The target was a type II toxin-antitoxin system VapC family toxin from Haliscomenobacter sp.

Target sequence, possibly one domain of the protein: MSGRRLLLDSNIIIYVAKKQLDPGGFIQPEDELFISDISYMETLGYPFSDENEKRETTAILDVLFRFSIEESIVQKVVEIKQQRRIKLPDAIIAATAIVRNCAIVTRNVSDFQNFAGLVVINPM

Starting binder: EITYKVKKINRNGKREVYKVILDDSKTIIYYISIDENGHVRILKFISNGSSKSFFTLEFDGNAKDLLKELDTDDEVDKVLKEVLEKILQ

Predicted complex (target, then binder):
């Protein structure tokens, strides 16, 4: 488990910021932490009612390496959408994980479980 | 004296992010993020199997204020000060 590449979705980050999920339960010090553009937008768009949660969420997002939706990811999204019925945000997350060789960390395993070679982690 | 490793991790954001790993404790990581105006956030991550882990926001403010808060008698604060000074050069 040394040095995994973890692509975190928005709900995971929100739960960690709300102290509803222990990040030490699925993150190790040598792990590399990533976020897709779509998950970044979803997280910042979350309507936090607690300013401290908003500040902690922003600080957590700071430390994640953010993947832009580059041409290789765009092409992979198109391939995925041509082969299966999937919502665009999930297609972007799956494409990012595939192109960037990441495991997806999410509560919603069912959206991603049918991709060959794609590792999906539900830390909850 | 604590030895440490620093890795820069943010390529495409407005903030630069530095991961600081203390050689004496590989279960504690500090992330220093800084923007072009000198606004700094320090996020501490503790990953340890016997107690609950959190990301803890340790500081959120101006780099000059952080430098005043860092206690040079504290070994961790000394490391953070050294790293921050190098970043600000």
């Amino acid at each position: 488990m040394s040095g995994r590449r973890l692509l975190l979705d928005s709900n995971i980050i929100i739960y960690v910021a709300k102290k509803q999920l222990d990040p030490g339960g699925f993150i190790q010090p040598e792990d590399e932490l990533f976020i897709s553009d779509i998950s970044y937008m979803e997280t910042l768009g979350y309507p936090f009612s607690d300013e401290n949660e908003k500040r902690e969420t922003t600080a957590i997002l700071d430390v994640l390496f953010r993947f832009s939706i580059e041409e290789s990811i765009v092409q992979k999204v198109v391939e995925i959408k041509q082969q299966r019925r999937i919502k665009l945000p999930d297609a972007i997350i799956a494409a990012t994980a595939i192109v960037r060789n990441c495991a997806i960390v999410t509560r919603n395993v069912s959206d991603f479980q049918n991709f060959a070679g794609l590792v999906v982690i539900n830390p909850m | 004296e604590i030895t440490y490793k620093v890795k820069k991790i943010n390529r495409n954001g407005k903030r630069e992010v530095y991961k600081v790993i203390l050689d004496d404790s590989k279960t504690i990581i500090y992330y220093i993020s800084i923007d072009e105006n000198g606004h700094v956030r320090i996020l501490k991550f503790i990953s340890n199997g016997s107690s609950k882990s959190f990301f803890t926001l340790e500081f959120d403010g101006n780099a000059k204020d952080l430098l005043k808060e860092l206690d040079t008698d504290d070994e961790v604060d000394k490391v953070l000060k050294e790293v921050l000074e190098k970043i600000l050069q």

All structures and binding effects described here were computed, not measured.

The first mutant changed the binder's V to A at position 17, I to L at 29 and Y to F at 31. On the binder's strands, V17 and Y31 had rested against target V63, and I29 against target P29. Set against the starting design, our first incumbent, it was predicted to bind equivalently and was not adopted. Each replacement kept its partner, suggesting that these nonpolar contacts tolerated modest changes of shape.

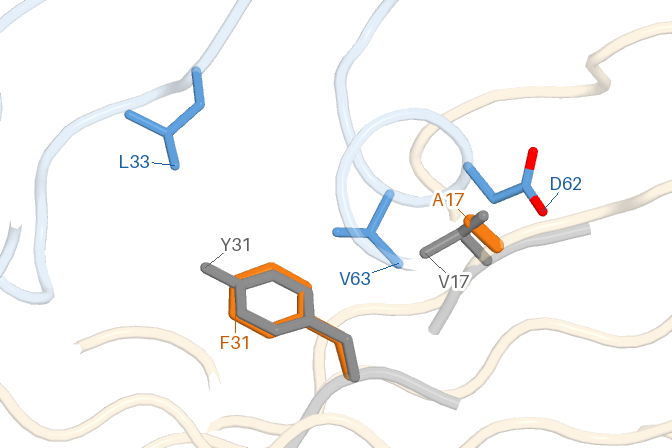
V to A at 17 and Y to F at 31 beside target L33, D62 and V63, with old side chains gray, new ones orange and target residues blue. In every panel, a dashed line is a polar contact in that particular model; the text goes by what most predictions agree on, which may be fewer bonds.

Next came R to E at position 15, K to P at 19 and F to W at 45. R15 had formed a salt bridge with target D62, binder K19 had hydrogen-bonded to the backbone of target P29, and F45 had covered target P23, G24 and I27. We would expect far weaker binding than the incumbent's. No reliable complex emerged, so the contacts could not be read. An acid facing D62, a proline interrupting a strand and an oversized ring were all plausible culprits.

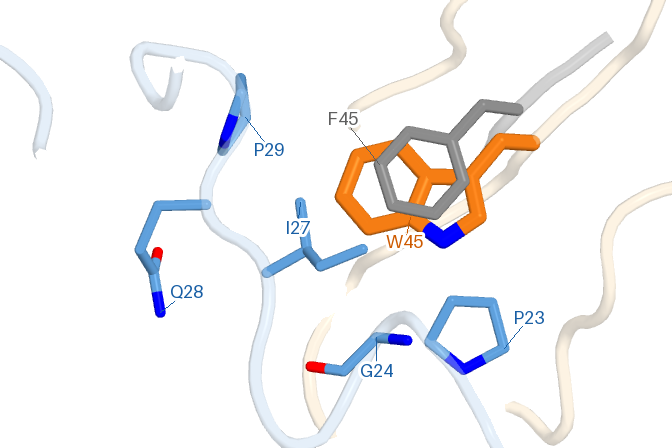
F to W at 45, with target P23, G24, I27, Q28 and P29.

Another mutant combined R to F at position 15 with R to I at 41. Both arginines had paired with target D62, and R41 had also leaned on target A59. The predicted verdict was that binding worsened. F15 lay against D62, I41 only grazed A59, and binder S33 lost its hydrogen bond to D62. Leaving that carboxylate beside greasy side chains, without its positive partners, was probably costly.

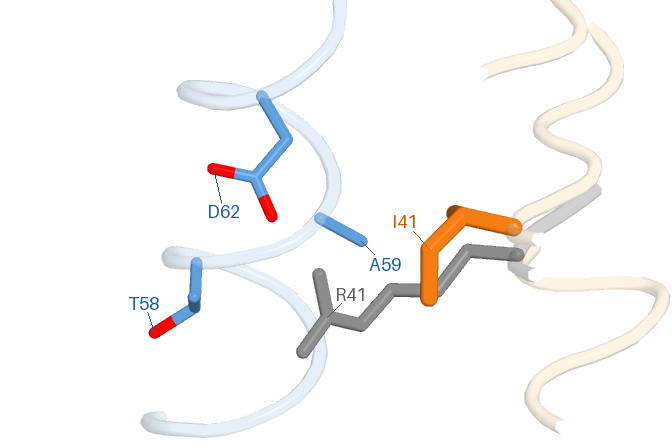
R to I at 41, with target T58, A59 and D62.

Then came N to Q at position 12, V to Y at 17 and K to M at 26. The loop residues N12 and K26 had only brushed the target, at R66 and S68 and at P29 respectively, while V17 had sat on target V63. Against the incumbent, predicted binding was worse. Yet Q12 hydrogen-bonded to target S68 and the R66 backbone, and Y17 spread across target V63, L64 and F65. M26 made no lasting contact, and binder F55 lost its backbone hydrogen bond to target K19, but the contacts did not clearly explain the decline.

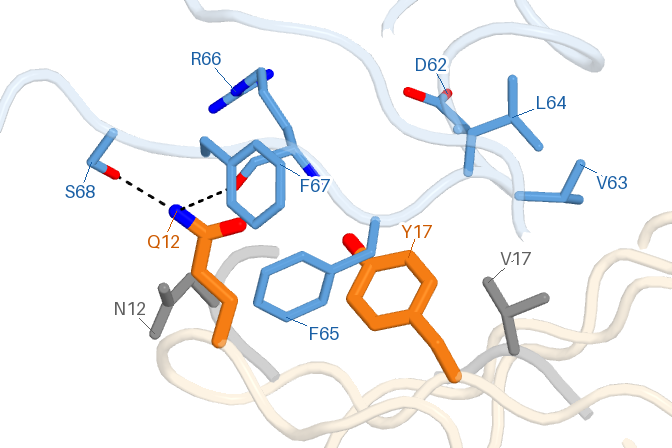
N to Q at 12 and V to Y at 17, with the target stretch from D62 to S68.

The following mutant carried only S to L at position 47, a loop site where serine had touched target P29. We would expect this one to bind more strongly, and it became the incumbent. L47 reached across target P23, G24, I27 and P29. Binder F55 also settled against target A17, K19 and E56, although it and binder S53 lost backbone hydrogen bonds. Leucine probably buried this largely nonpolar patch better than a small hydroxyl side chain could.

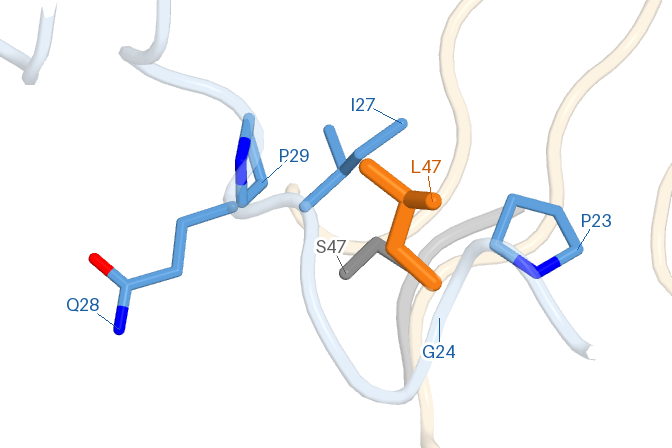
S to L at 47, with target P23, G24, I27, Q28 and P29.

On that background came K to R at position 7, I to N at 9 and Y to F at 31. K7 had made a salt bridge with target E32, I9 had skimmed target V63 and F65, and Y31 had rested on V63. Binding was judged steady in the prediction, so the incumbent stayed. R7 hardly reached E32, while N9 hydrogen-bonded to the V63 backbone and lay against F65. Gains and losses may have cancelled, and F31 again held V63 without a hydroxyl.

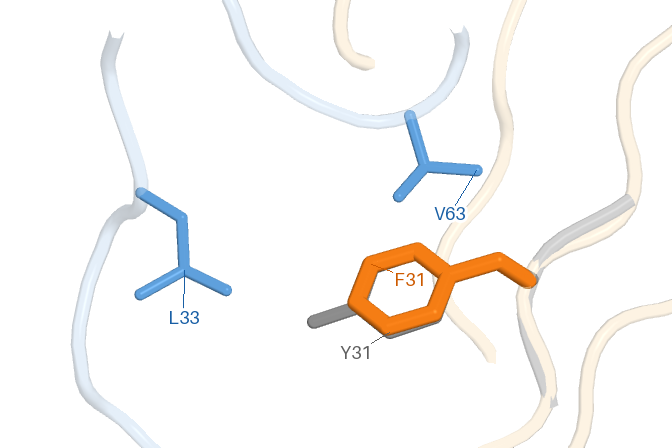
Y to F at 31, with target L33 and V63.

The next mutations were K to D at position 26, Y to F at 31 and F to Y at 54. K26 had grazed target P29, Y31 had met target V63, and F54 had lain on target D22 and P23. Compared with the incumbent, the mutant was predicted to be worse. D26 touched P29 but brought its negative charge close to target E30, and Y54 made only glancing contact with target K19 and P23. F31 kept V63. Repulsion and looser loop packing were both possible causes.

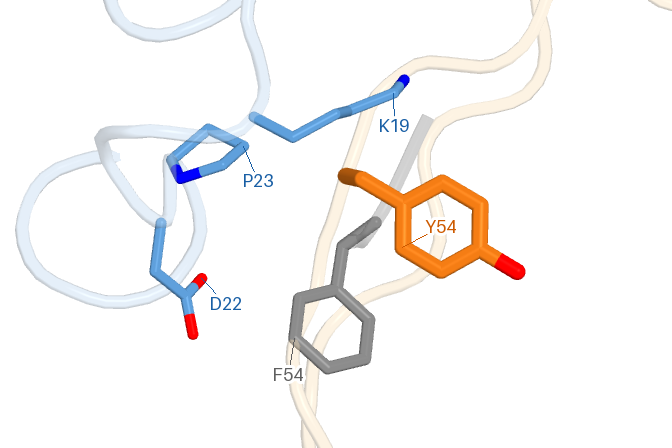
F to Y at 54, with target K19, D22 and P23.

Another mutant paired N to F at position 10 with F to E at 55. N10 had touched target F65, and F55 had nestled among target V16, A17, K19, E56 and I60. We would expect binding stronger than the incumbent's, and both mutations were carried forward. F10 extended over target V63, L64 and F65, a hydrophobic stretch well suited to a ring. E55 traded broad packing for a salt bridge with target K19, and binder T56 gained a hydrogen bond to target E56. Either mutation could have supplied the gain, which came despite binder K7 losing target E32 and L47 losing target P23 and I27.

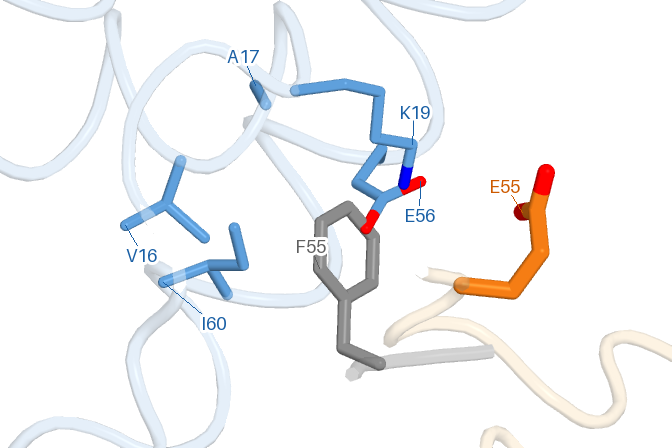
F to E at 55, with target V16, A17, K19, E56 and I60.

Then came Y to W at position 31 and I to Y at 46. Y31 by now contacted target L33 and V63, whereas I46 just brushed target G24. The computed verdict on binding was a worsening. W31 kept the same partners and Y46 only skimmed target D22 and G24, while binder F54 came off target L21, D22 and P23. The extra bulk may have displaced that loop, and a new salt bridge from binder K26 to target E30 apparently did not compensate.

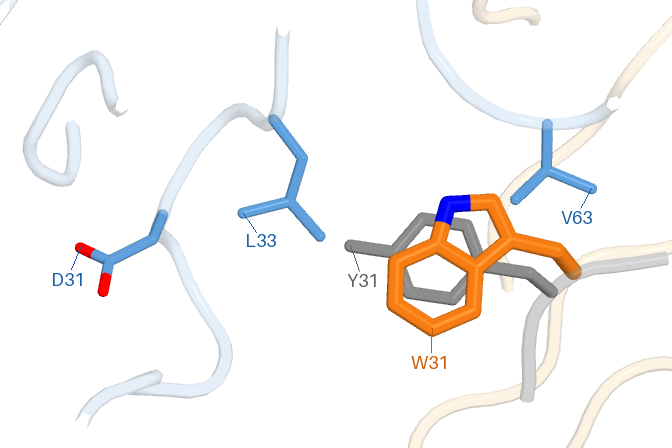
Y to W at 31, with target D31, L33 and V63.

The next mutant had F to L at position 10, R to Y at 15 and D to E at 60. F10 had covered target V63 through F65, while R15 and D60 had formed salt bridges with target D62 and R55 respectively. Relative to the incumbent, it was predicted to bind less well. L10 retained only F65, Y15 replaced the charge pair with a hydrogen bond to the D62 backbone, and E60 kept R55. Reduced hydrophobic cover and the lost charge were the likeliest reasons.

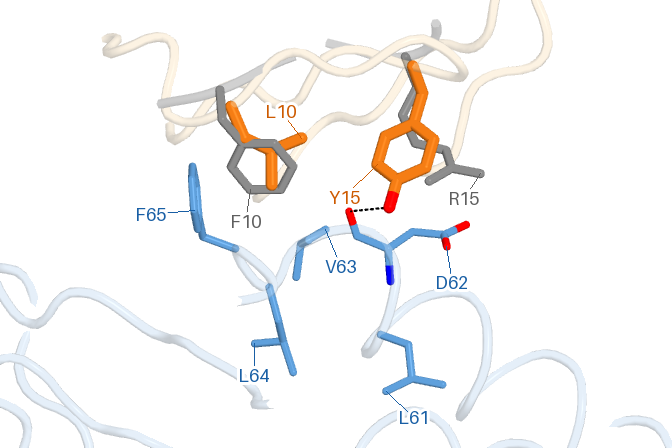
F to L at 10 and R to Y at 15, with the target stretch from L61 to F65.

After that came F to H at position 45 and L to V at 57. F45 had rested on target P23 and I27, and L57 along the target helix at R55, E56 and A59. Here we would expect binding far weaker than the incumbent's. H45 kept its partners, but V57 reached only E56, and binder D60 lost its salt bridge to R55. A more polar ring on a nonpolar patch and a shorter side chain against the helix could both have contributed.

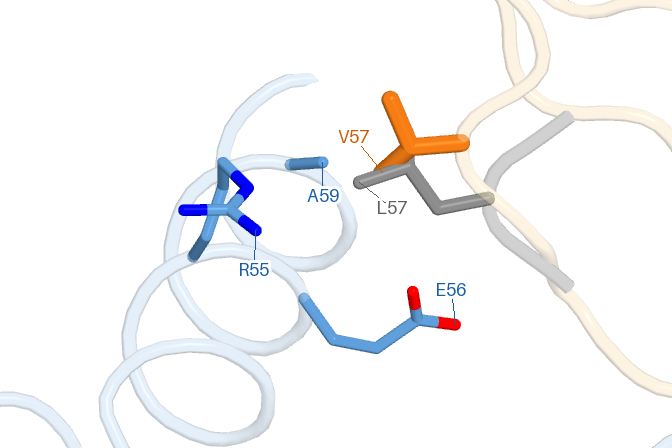
L to V at 57, with target R55, E56 and A59.

A single mutation followed, F to E at position 59, where the strand's phenylalanine had made no persistent target contact. The predicted verdict was that binding worsened. E59 did form a salt bridge with target R55, but binder F54 lost target K19 and L21, and R15 lost its packing against target D62. F59 may have been supporting the binder's own structure, a role that an added charge pair could not replace.

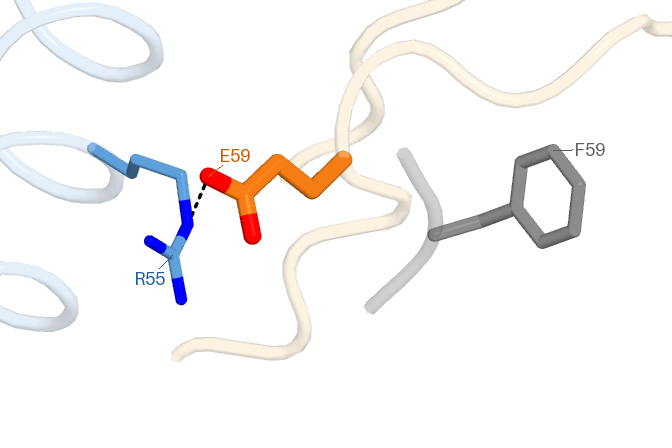
F to E at 59 beside target R55, with the old binder laid onto the new pose.

The next mutant combined I to L at position 29, R to K at 41 and E to Q at 55. I29 had packed against target P29, R41 had touched target A59 and paired with D62, and E55 had paired with target K19. Against the incumbent it was predicted to be better, and it took over with all three mutations. K41 preserved both roles of the arginine, while L29 only grazed target I27 and P29, and Q55 scarcely met K19. The contacts did not explain the gain, though the salt bridge from position 55 appeared dispensable.

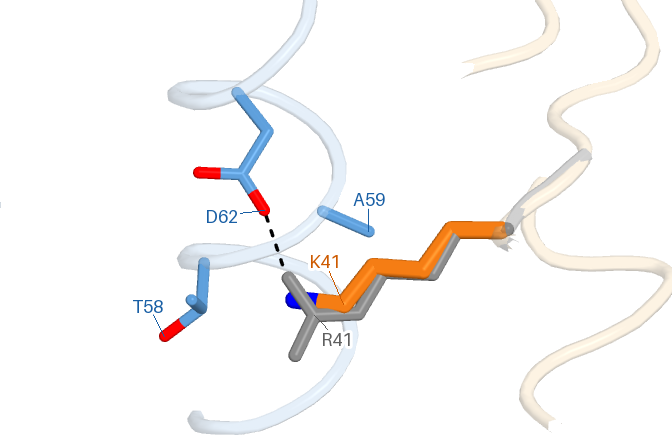
R to K at 41, with target T58, A59 and D62.

Then came S to P at position 53, a loop residue with no stable hold on the target. We would expect binding on par with the incumbent's, and the serine was retained. P53 made no lasting contact either, so the loop presumably accommodated proline without disturbing the interface.

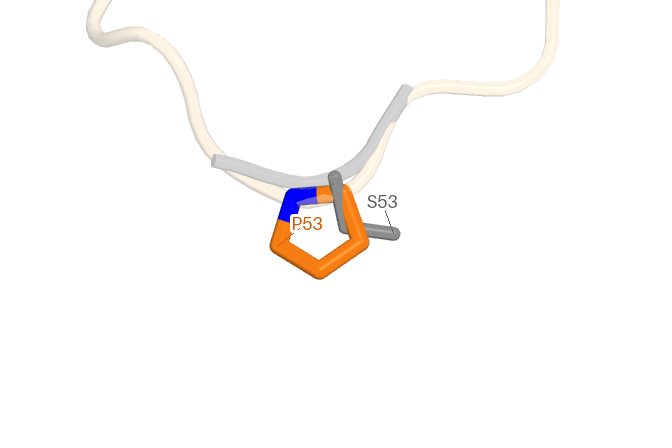
S to P at 53, with no target residue near enough to be drawn.

Another mutant carried L to I at position 43, I to P at 46 and F to Q at 54. L43 had sat on target A59, I60 and V63, I46 had brushed target G24, and F54 had spanned target K19, L21, D22 and P23. The computed verdict was that binding deteriorated. I43 kept its partners, P46 stayed peripheral, and Q54 merely grazed K19. Losing the aromatic cover was a likely cause, although proline could also have distorted its strand.

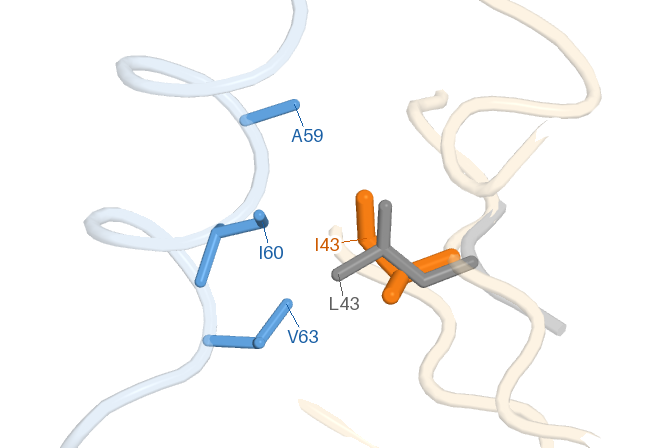
L to I at 43, with target A59, I60 and V63.

Next came F to I at position 45, S to E at 51 and F to Y at 54. F45 had contacted target P23 and I27, S51 had skimmed target D22, and F54 had covered target K19 and L21 through P23. Set against the incumbent, predicted binding was equivalent, and nothing was adopted. I45 kept only P23 and E51 remained marginal, while Y54 preserved the ring's packing and hydrogen-bonded to the L21 backbone. Since tyrosine had sat poorly here earlier, its fit probably depended on the surrounding residues.

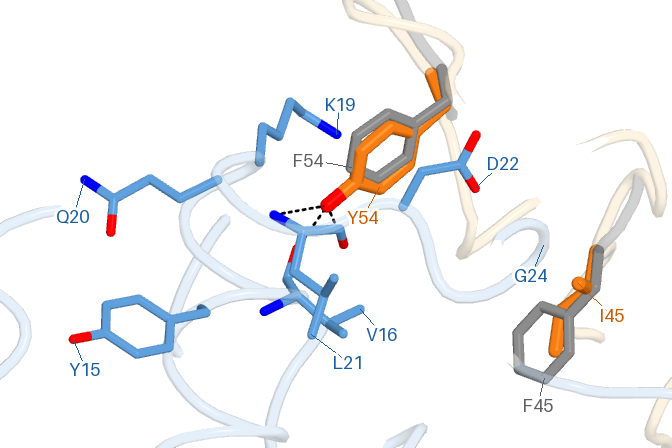
F to Y at 54 and F to I at 45, with target residues including K19, L21, D22 and G24.

The best design overall therefore differed from the start by N to F at position 10, I to L at 29, R to K at 41, S to L at 47 and F to Q at 55, the last by way of E. It was predicted to bind far better than the starting design, with a confidently modelled interface.

Final binder: EITYKVKKIFRNGKREVYKVILDDSKTILYYISIDENGHVKILKFILNGSSKSFQTLEFDGNAKDLLKELDTDDEVDKVLKEVLEKILQ

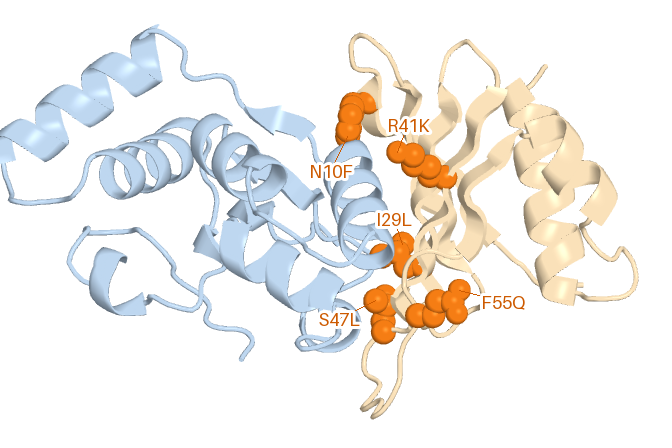
The final complex, with the target pale blue, the binder pale orange and side chains differing from the start as orange spheres.

Taken together, the predictions favored hydrophobic cover over two parts of the target. Along its stretch from R55 to F65, that meant a ring at binder position 10, V at 17, Y or F at 31, an aliphatic residue at 43 and leucine's reach at 57. Over its K19 to P29 region, it meant an aromatic at binder position 54 and nonpolar side chains at 45 and 47. Leucine at 47 was the only gain traced to a single mutation.

Around that packing, the favored design placed positive residues at binder positions 15 and 41 for target D62, and an acid at 60 for target R55. Binder K19 hydrogen-bonded to the backbone of target P29 and D31, N48 to target G24 and Q28, and T56 to target E56.

The predictions argued against replacing binder F59 with an acid. Less certainly, because the mutations came in groups, they also disfavored removing the positive charges near target D62, placing an acid near target E30, putting proline in the binder's strands, enlarging the rings at 31 or 45 to tryptophan, and swapping those at 45 or 54 for more polar H or Q. Extra hydrogen bonds or salt bridges did not by themselves ensure better predicted binding.